Client: My target is the actinomycete cell wall synthesis protein Wag31: MRDGRDGARGFGGGLTADDIRDVAFGKPPLGRSGYAQDAVDAFLDRIEGEFRSGRFTLTAADIREIAFARPRFGRRGYNEEEVDAFLDLIETEIRRRGGR

My starting binder is this nanobody: QVQLVESGGALVQPGGSLRLSCAASGFTFSIISMRWYRQAPGKEREWVAAINYLDGDTTYEDSVKGRFTISRDDARNTVYLQMNSLKPEDTAVYYCAAVTARLSPGTRRLVFNTHWGQGTQVTVSS

Modelled complex:
């Protein structure tokens, strides 16, 4: 079924720690501040560590319930929709690896 | 080029049902998530529902759980939002959004783009 996935990336099995380390998000739409980059980066750094170790203390619910601060004055955030969609991919992968 | 077209918005009575459609065309990159948002007059746009294109998992904002269902029809490149037990507070312009991903050339870095439809008006009123 991997070969039949329309538009799916050819990763062969889902997200890796390297994908989490290397991910890039776009800018927020005009008029939107986005999520604070340091807050998102810190959370993703934690998730990357758990993917590398294979020991998951974060659950799917933790991923769904995370709230990110807004950027500080004069700083640009990450696109909210893209961060949210990536978190959905992470949640799916945690469940696939037998996480809670 | 890339286009999302919402349809199905209407005036309905409280307790009624409505099905919104979002037809996608022109996408050359993988859609990884299709999402519904809504914006009521004077309020910020808020997330309503999402479907993960990798595993089909669906998620919902708390106020719509049990009443709304997001689904997909891959043959028509269309995502639906079935809305049941509609309430006046559901009145809003509903927007479809697609998040796409690709791997950048020469690296495995995920690069995202977000695409929005024009919106369709849903009004729940006596």
């Amino acid at each position: 079924m991997r070969d039949g996935r329309d538009g799916a990336r050819g990763f062969g099995g889902g997200l890796t720690a390297d994908d989490i380390r290397d991910v890039a998000f776009g800018k927020p739409p005009l008029g939107r501040s986005g999520y604070a980059q340091d807050a998102v980066d810190a959370f993703l750094d934690r998730i990357e560590g758990e993917f590398r170790s294979g020991r998951f203390t974060l659950t799917a619910a933790d991923i769904r319930e995370i709230a990110f601060a807004r950027p500080r004055f004069g700083r640009r955030g990450y696109n909210e929709e893209e961060v949210d969609a990536f978190l959905d991919l992470i949640e799916t992968e945690i469940r696939r690896r037998g996480g809670r | 080029q890339v286009q999302l077209v919402e349809s199905g918005g209407a005036l309905v009575q409280p307790g009624g049902s409505l099905r919104l459609s979002c037809a996608a065309s022109g996408f050359t990159f993988s859609i990884i998530s299709m999402r519904w948002y809504r914006q009521a007059p004077g309020k910020e746009r808020e997330w309503v529902a999402a479907i993960n294109y990798l595993d089909g998992d669906t998620t919902y904002e708390d106020s719509v759980k049990g009443r709304f269902t997001i689904s997909r029809d891959d043959a028509r490149n269309t995502v639906y939002l079935q809305m049941n037990s509609l309430k006046p507070e559901d009145t809003a312009v509903y927007y479809c959004a697609a998040v796409t991903a690709r791997l950048s050339p020469g690296t495995r870095r995920l690069v995202f783009n977000t695409h929005w439809g024009q919106g369709t008006q849903v009004t729940v009123s006596s």

Where does it sit?

Consultant: On a hydrophobic patch of the target formed by Phe11, Val23, Phe25, Ala85, Phe86 and Leu89, bordered by acidic Asp22, Glu81, Glu82 and Asp88. Numbering is sequential along each chain, not by an antibody scheme. All structures and binding effects here are predictions, not experimental findings.

Client: The first design changes binder asparagine 52 to tyrosine and phenylalanine 112 to valine. Asn52 in CDR2 hydrogen-bonds to target Thr92, while Phe112 in CDR3 rests against target Val23, Phe25, Glu82 and Phe86. Is that a predicted improvement or regression?

Consultant: A large regression, with no reliable pose. Valine may underfill the patch, or tyrosine may crowd Thr92.

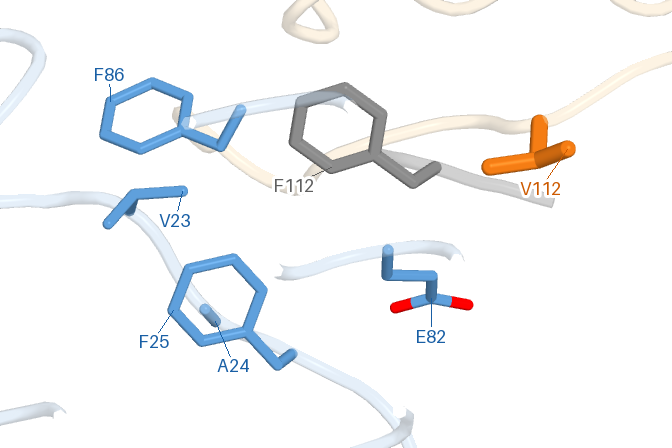
Phenylalanine 112 to valine, old side chain gray and new orange, with target Val23, Phe25 and Phe86 in blue. In every panel, a dashed line is a polar contact in that particular model; the text counts only contacts that most of the models share.

Client: Take asparagine 52 to valine, arginine 108 to lysine, phenylalanine 112 to arginine and threonine 114 to methionine. In CDR3, Arg108 lies near target Arg9, and Thr114 touches target Glu81 and hydrogen-bonds to Glu82. Would predicted binding be better or worse?

Consultant: Much worse, and the placement is uncertain. Burying a charge at 112 is a plausible cause, though the mutations cannot be separated.

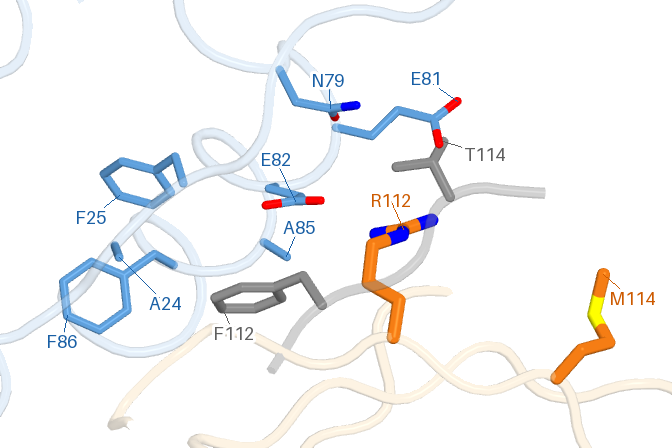
Phenylalanine 112 to arginine and threonine 114 to methionine, with target Phe25, Glu81, Glu82 and Phe86.

Client: Next are serine 30 to phenylalanine, arginine 35 to serine, aspartate 55 to arginine and arginine 108 to asparagine. In CDR1, Ser30 grazes target Gly7 and Arg35 forms a salt bridge with target Asp88. Asp55 in CDR2 hydrogen-bonds to target Thr92. Does predicted affinity stay intact?

Consultant: No, it drops sharply, leaving no dependable pose. Losing the links to Asp88 and Thr92 could explain that.

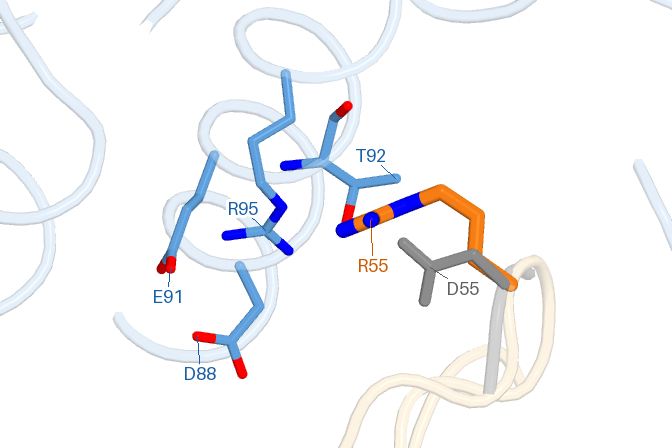
Aspartate 55 to arginine, laid onto the earlier pose, with target Glu91, Thr92 and Arg95.

Client: What about arginine 35 to glutamine alone, changing the partner of target Asp88? Is a gain or a loss expected?

Consultant: A large loss, with no trustworthy placement. Glutamine is shorter and neutral, so this single mutation suggests that the salt bridge is an anchor.

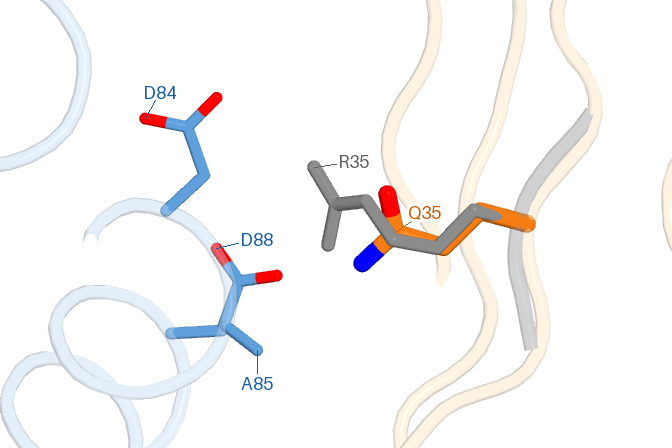
Arginine 35 to glutamine, laid onto the earlier pose, with target Asp84, Ala85 and Asp88.

Client: Consider serine 30 to arginine, aspartate 55 to isoleucine, arginine 109 to serine and threonine 114 to isoleucine. Arg109 in CDR3 hydrogen-bonds to the backbone of target Asp22. Would modelled binding be stronger or weaker?

Consultant: Far weaker, and the new contacts are unresolved. Removing side-chain hydrogen bonds to target Asp22, Glu82 and Thr92 together may cost too much.

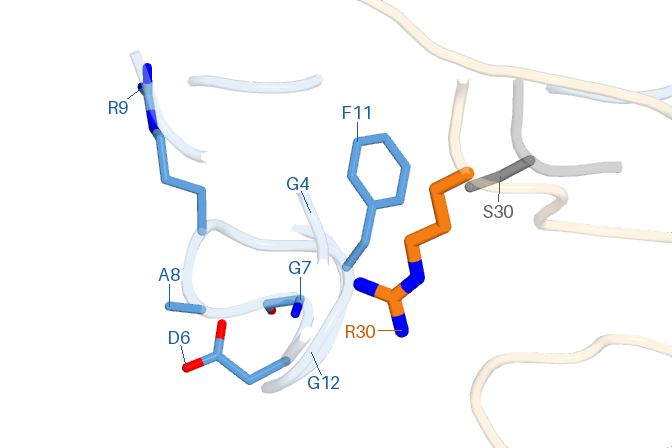
Serine 30 to arginine, with target Gly7, Ala8, Arg9 and Phe11.

Client: Another design has serine 30 to valine, isoleucine 32 to methionine, threonine 59 to tyrosine and arginine 108 to glutamine. Ile32 in CDR1 leans on target Leu89, and Thr59 in CDR2 brushes target Arg64. Is predicted affinity preserved?

Consultant: No, it falls. Without a clear pose, the contacts cannot say why.

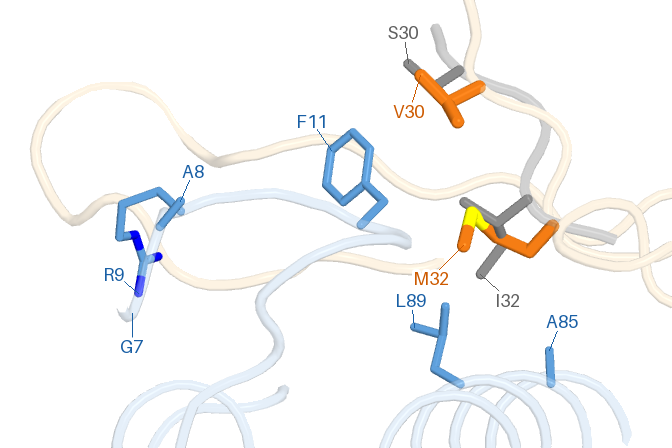
Isoleucine 32 to methionine and serine 30 to valine, with target Gly7, Phe11 and Leu89.

Client: And leucine 103 to isoleucine? Leu103 in CDR3 has no lasting target contact. Is that a computed improvement or regression?

Consultant: Neither; it performs on par. Ile103 skims target Gly7 and Phe11, and binder Ser30 and Ile32 now meet Phe11, apparently to little effect. The starting nanobody remains the best design so far.

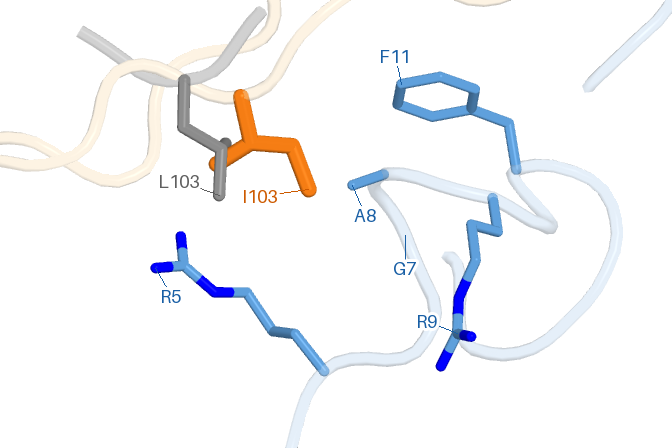
Leucine 103 to isoleucine, with target Gly7, Arg9 and Phe11.

Client: Now take aspartate 57 to arginine, leucine 103 to tryptophan, phenylalanine 112 to isoleucine and threonine 114 to alanine. Asp57 in CDR2 pairs with target Arg95 but lies near the like-charged Glu91. Should we expect better or worse binding?

Consultant: Far better in the prediction, making this the best design so far. Trp103 lies against target Arg5, Arg9 and Asp22. Ile112 keeps the old contacts and adds a backbone hydrogen bond with target Ala24, Ala114 keeps a backbone bond to target Glu82, and Arg57 sits near the like-charged Arg95.

Binder Asn52 and Leu110 also gain bonds to the target backbone at Asp88 and Asp22 respectively, while binder Val99 leaves target Glu81 and Glu82. CDR3 may pair more snugly with the target backbone, but no single mutation can take the credit.

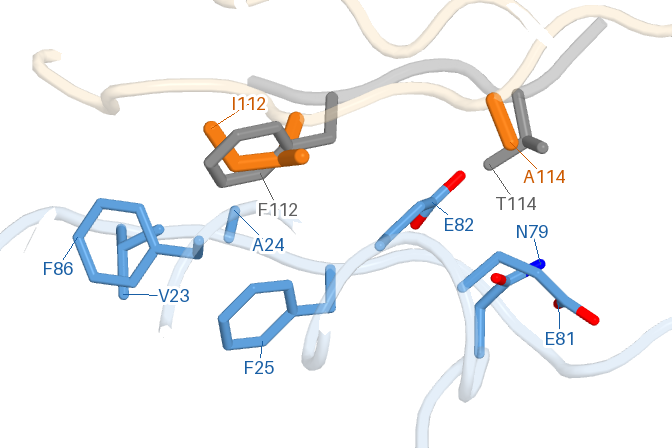
Phenylalanine 112 to isoleucine and threonine 114 to alanine, with target Ala24, Phe25, Glu82 and Phe86.

Client: From there, take isoleucine 32 to tryptophan, arginine 35 to histidine, tryptophan 103 to aspartate and isoleucine 112 to valine. Ile32 now touches target Phe11, Ala85 and Leu89, and Arg35 still pairs with Asp88. Does predicted affinity hold?

Consultant: No, it falls steeply, with no credible pose. That fits the earlier replacements of Arg35, although bulk at 32, an acid near target Asp22 or a smaller residue at 112 could also hurt.

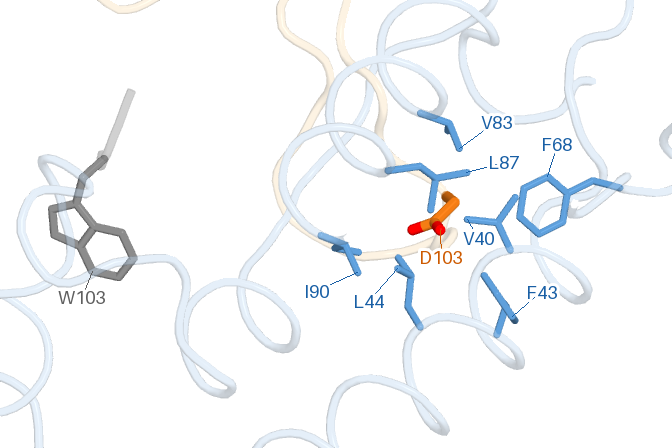
Tryptophan 103 to aspartate, laid onto the earlier pose, with target Val40, Phe43, Leu44 and Phe68.

Client: What of phenylalanine 29 to serine in CDR1 and tyrosine 53 to glycine in CDR2? Neither old residue contacts the target consistently. Is this a predicted step forward or back?

Consultant: Forward, and both mutations are kept. Neither new residue makes a steady contact, though binder Ser33 now meets target Ala85. The contacts explain little; perhaps the loops settle differently.

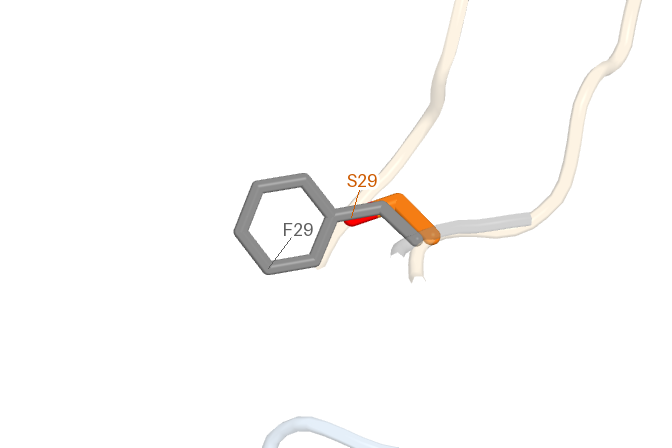
Phenylalanine 29 to serine, with no target residue close enough to draw.

Client: Leu110 in CDR3 touches target Phe11 and Asp19, and pairs backbone to backbone with Asp22 and Ala24. Would modelled binding be better or worse after leucine 110 to phenylalanine?

Consultant: Worse. Phe110 keeps those interactions and adds packing against target Asp22 and Phe86, so lost contacts are not the explanation. The rigid ring may fit less comfortably.

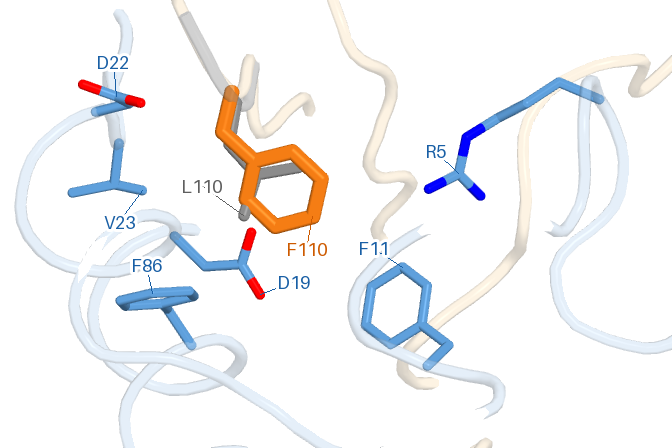
Leucine 110 to phenylalanine, with target Phe11, Asp19, Asp22 and Phe86.

Client: Asn113 in CDR3 only grazes target Glu82. Does asparagine 113 to arginine leave predicted affinity unchanged?

Consultant: No, it actually increases, and this becomes the best design so far. Arg113 still hardly reaches Glu82. Binder Ser30 gains a hydrogen bond to the backbone of target Ala8, while binder Ser33 leaves Ala85. Positive charge near the acidic helix may help without a direct salt bridge.

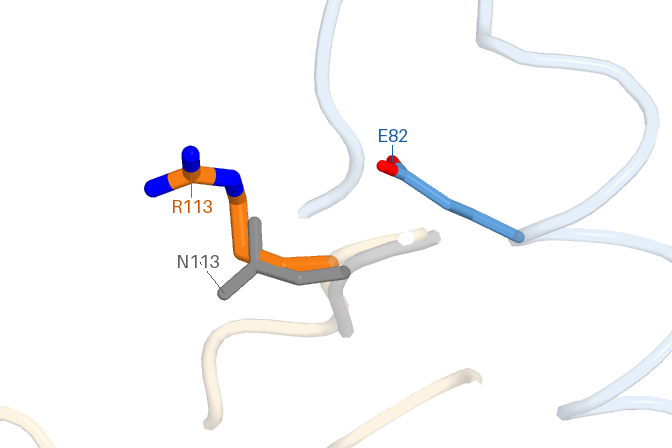
Asparagine 113 to arginine, with target Glu82.

Client: Next come tryptophan 103 to leucine and threonine 107 to serine. Trp103 rests on target Asp22, while Thr107, also in CDR3, has no stable contact. Is that a predicted improvement or regression?

Consultant: A regression. Leu103 merely brushes target Asp6 and Gly7, Ser107 finds no steady partner, and binder Leu110 loses its backbone bond with Asp22. Tryptophan may brace that pairing, though its effect is not isolated.

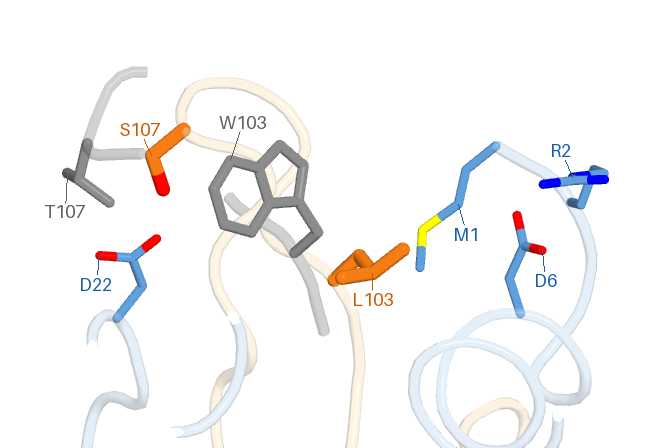
Tryptophan 103 to leucine and threonine 107 to serine, with target Met1, Arg2, Asp6 and Asp22.

Client: Would leucine 110 to valine, at the contact with target Phe11 and Asp19, strengthen or weaken computed binding?

Consultant: Weaken it. Val110 keeps the backbone bonds and touches target Asp22, but loses Phe11 and Asp19. Binder Ser30 also loses its bond to Ala8. With both larger and smaller residues faring worse, leucine seems to suit the space.

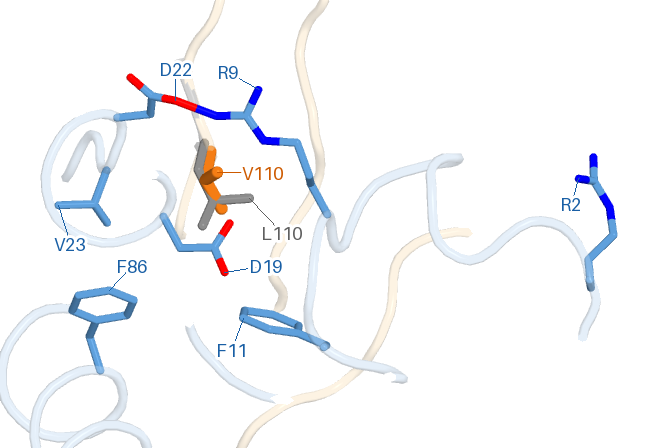
Leucine 110 to valine, with target Phe11, Asp19 and Asp22.

Client: Binder Arg57 now forms a salt bridge with target Glu91, still near Arg95. Does reverting arginine 57 to aspartate leave predicted affinity intact?

Consultant: Yes, it is about the same, and Arg57 stays. Asp57 pairs with target Arg95 instead. Binder Asp55 loses its packing on target Thr92, and framework Arg45 is no longer near target Arg32. Either charge finds a partner, so position 57 probably contributes little to the earlier large gain.

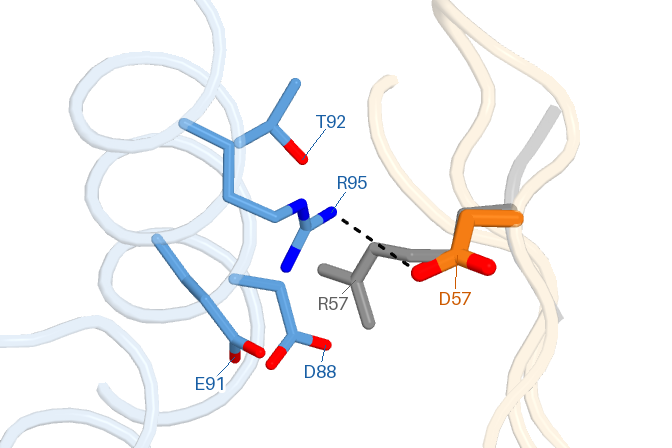
Arginine 57 to aspartate, with target Glu91, Thr92 and Arg95.

Client: Consider serine 30 to tyrosine and leucine 54 to valine. Ser30 bonds to target Ala8, and Leu54 in CDR2 touches target Phe11 and Leu89. Is a gain or a loss expected?

Consultant: Neither, so they are not carried forward. Tyr30 trades the hydrogen bond for contact with Phe11, while Val54 keeps only Leu89. The changes may offset each other.

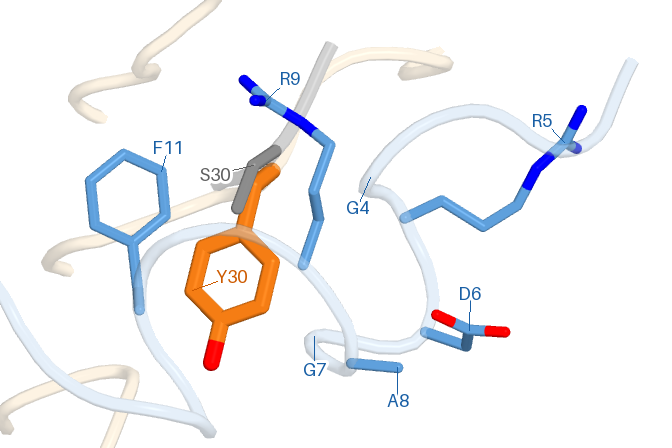
Serine 30 to tyrosine, with target Gly7, Ala8 and Phe11.

Client: Binder Ile32 nestles against target Phe11, Ala85 and Leu89. Would predicted binding be better or worse after isoleucine 32 to tyrosine?

Consultant: Worse. Tyr32 keeps Ala85 and Leu89 and hydrogen-bonds to the backbone of target Phe86, but loses Phe11. Although binder Arg35 gains contact with Ala85, Ser30 loses its bond to target Ala8 and Arg45 its salt bridge with target Glu81. The larger ring may shift the binder.

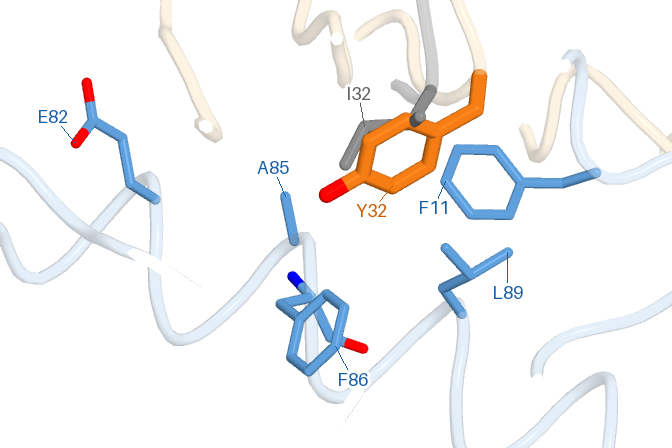
Isoleucine 32 to tyrosine, with target Phe11, Ala85, Phe86 and Leu89.

Client: Which design is best overall?

Consultant: This one, predicted to bind far better than the start: QVQLVESGGALVQPGGSLRLSCAASGFTSSIISMRWYRQAPGKEREWVAAINGLDGRTTYEDSVKGRFTISRDDARNTVYLQMNSLKPEDTAVYYCAAVTARWSPGTRRLVIRAHWGQGTQVTVSS

It carries Ser29, Gly53, Arg57, Trp103, Ile112, Arg113 and Ala114, and its interface is modelled with confidence.

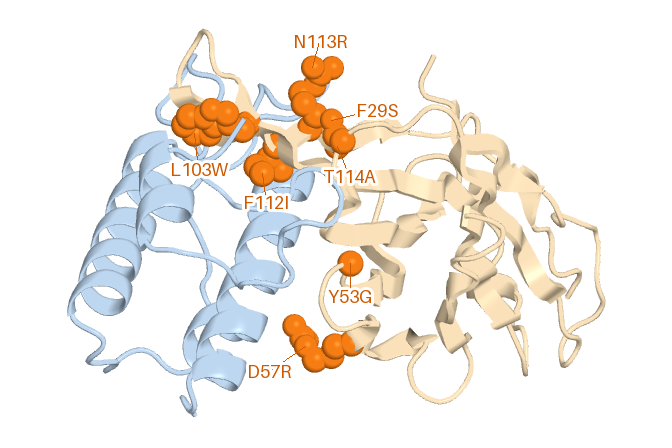
The final complex, target pale blue and binder pale orange, with side chains that differ from the start as orange spheres.

Client: What does this target want from a binder?

Consultant: The predictions favor a CDR3 that pairs with the backbone of target Asp22 and Ala24, with medium-sized aliphatic residues on the hydrophobic patch: binder Leu110 and Ile112, joined by Ile32 from CDR1. They also favor positive charge toward the acidic helix, above all Arg35 against target Asp88, with Arg113 near target Glu82. Binder Asn52 and Asp55 supply hydrogen bonds to target Thr92, while position 57 accepts either charge.

Some preferences rest on combined mutations: bulky Trp103 with Ile112 and small Ala114, and small residues at 29 and 53. The predictions argue against replacing Arg35, resizing Leu110 or putting an aromatic ring at 32, and less certainly against valine or arginine at 112.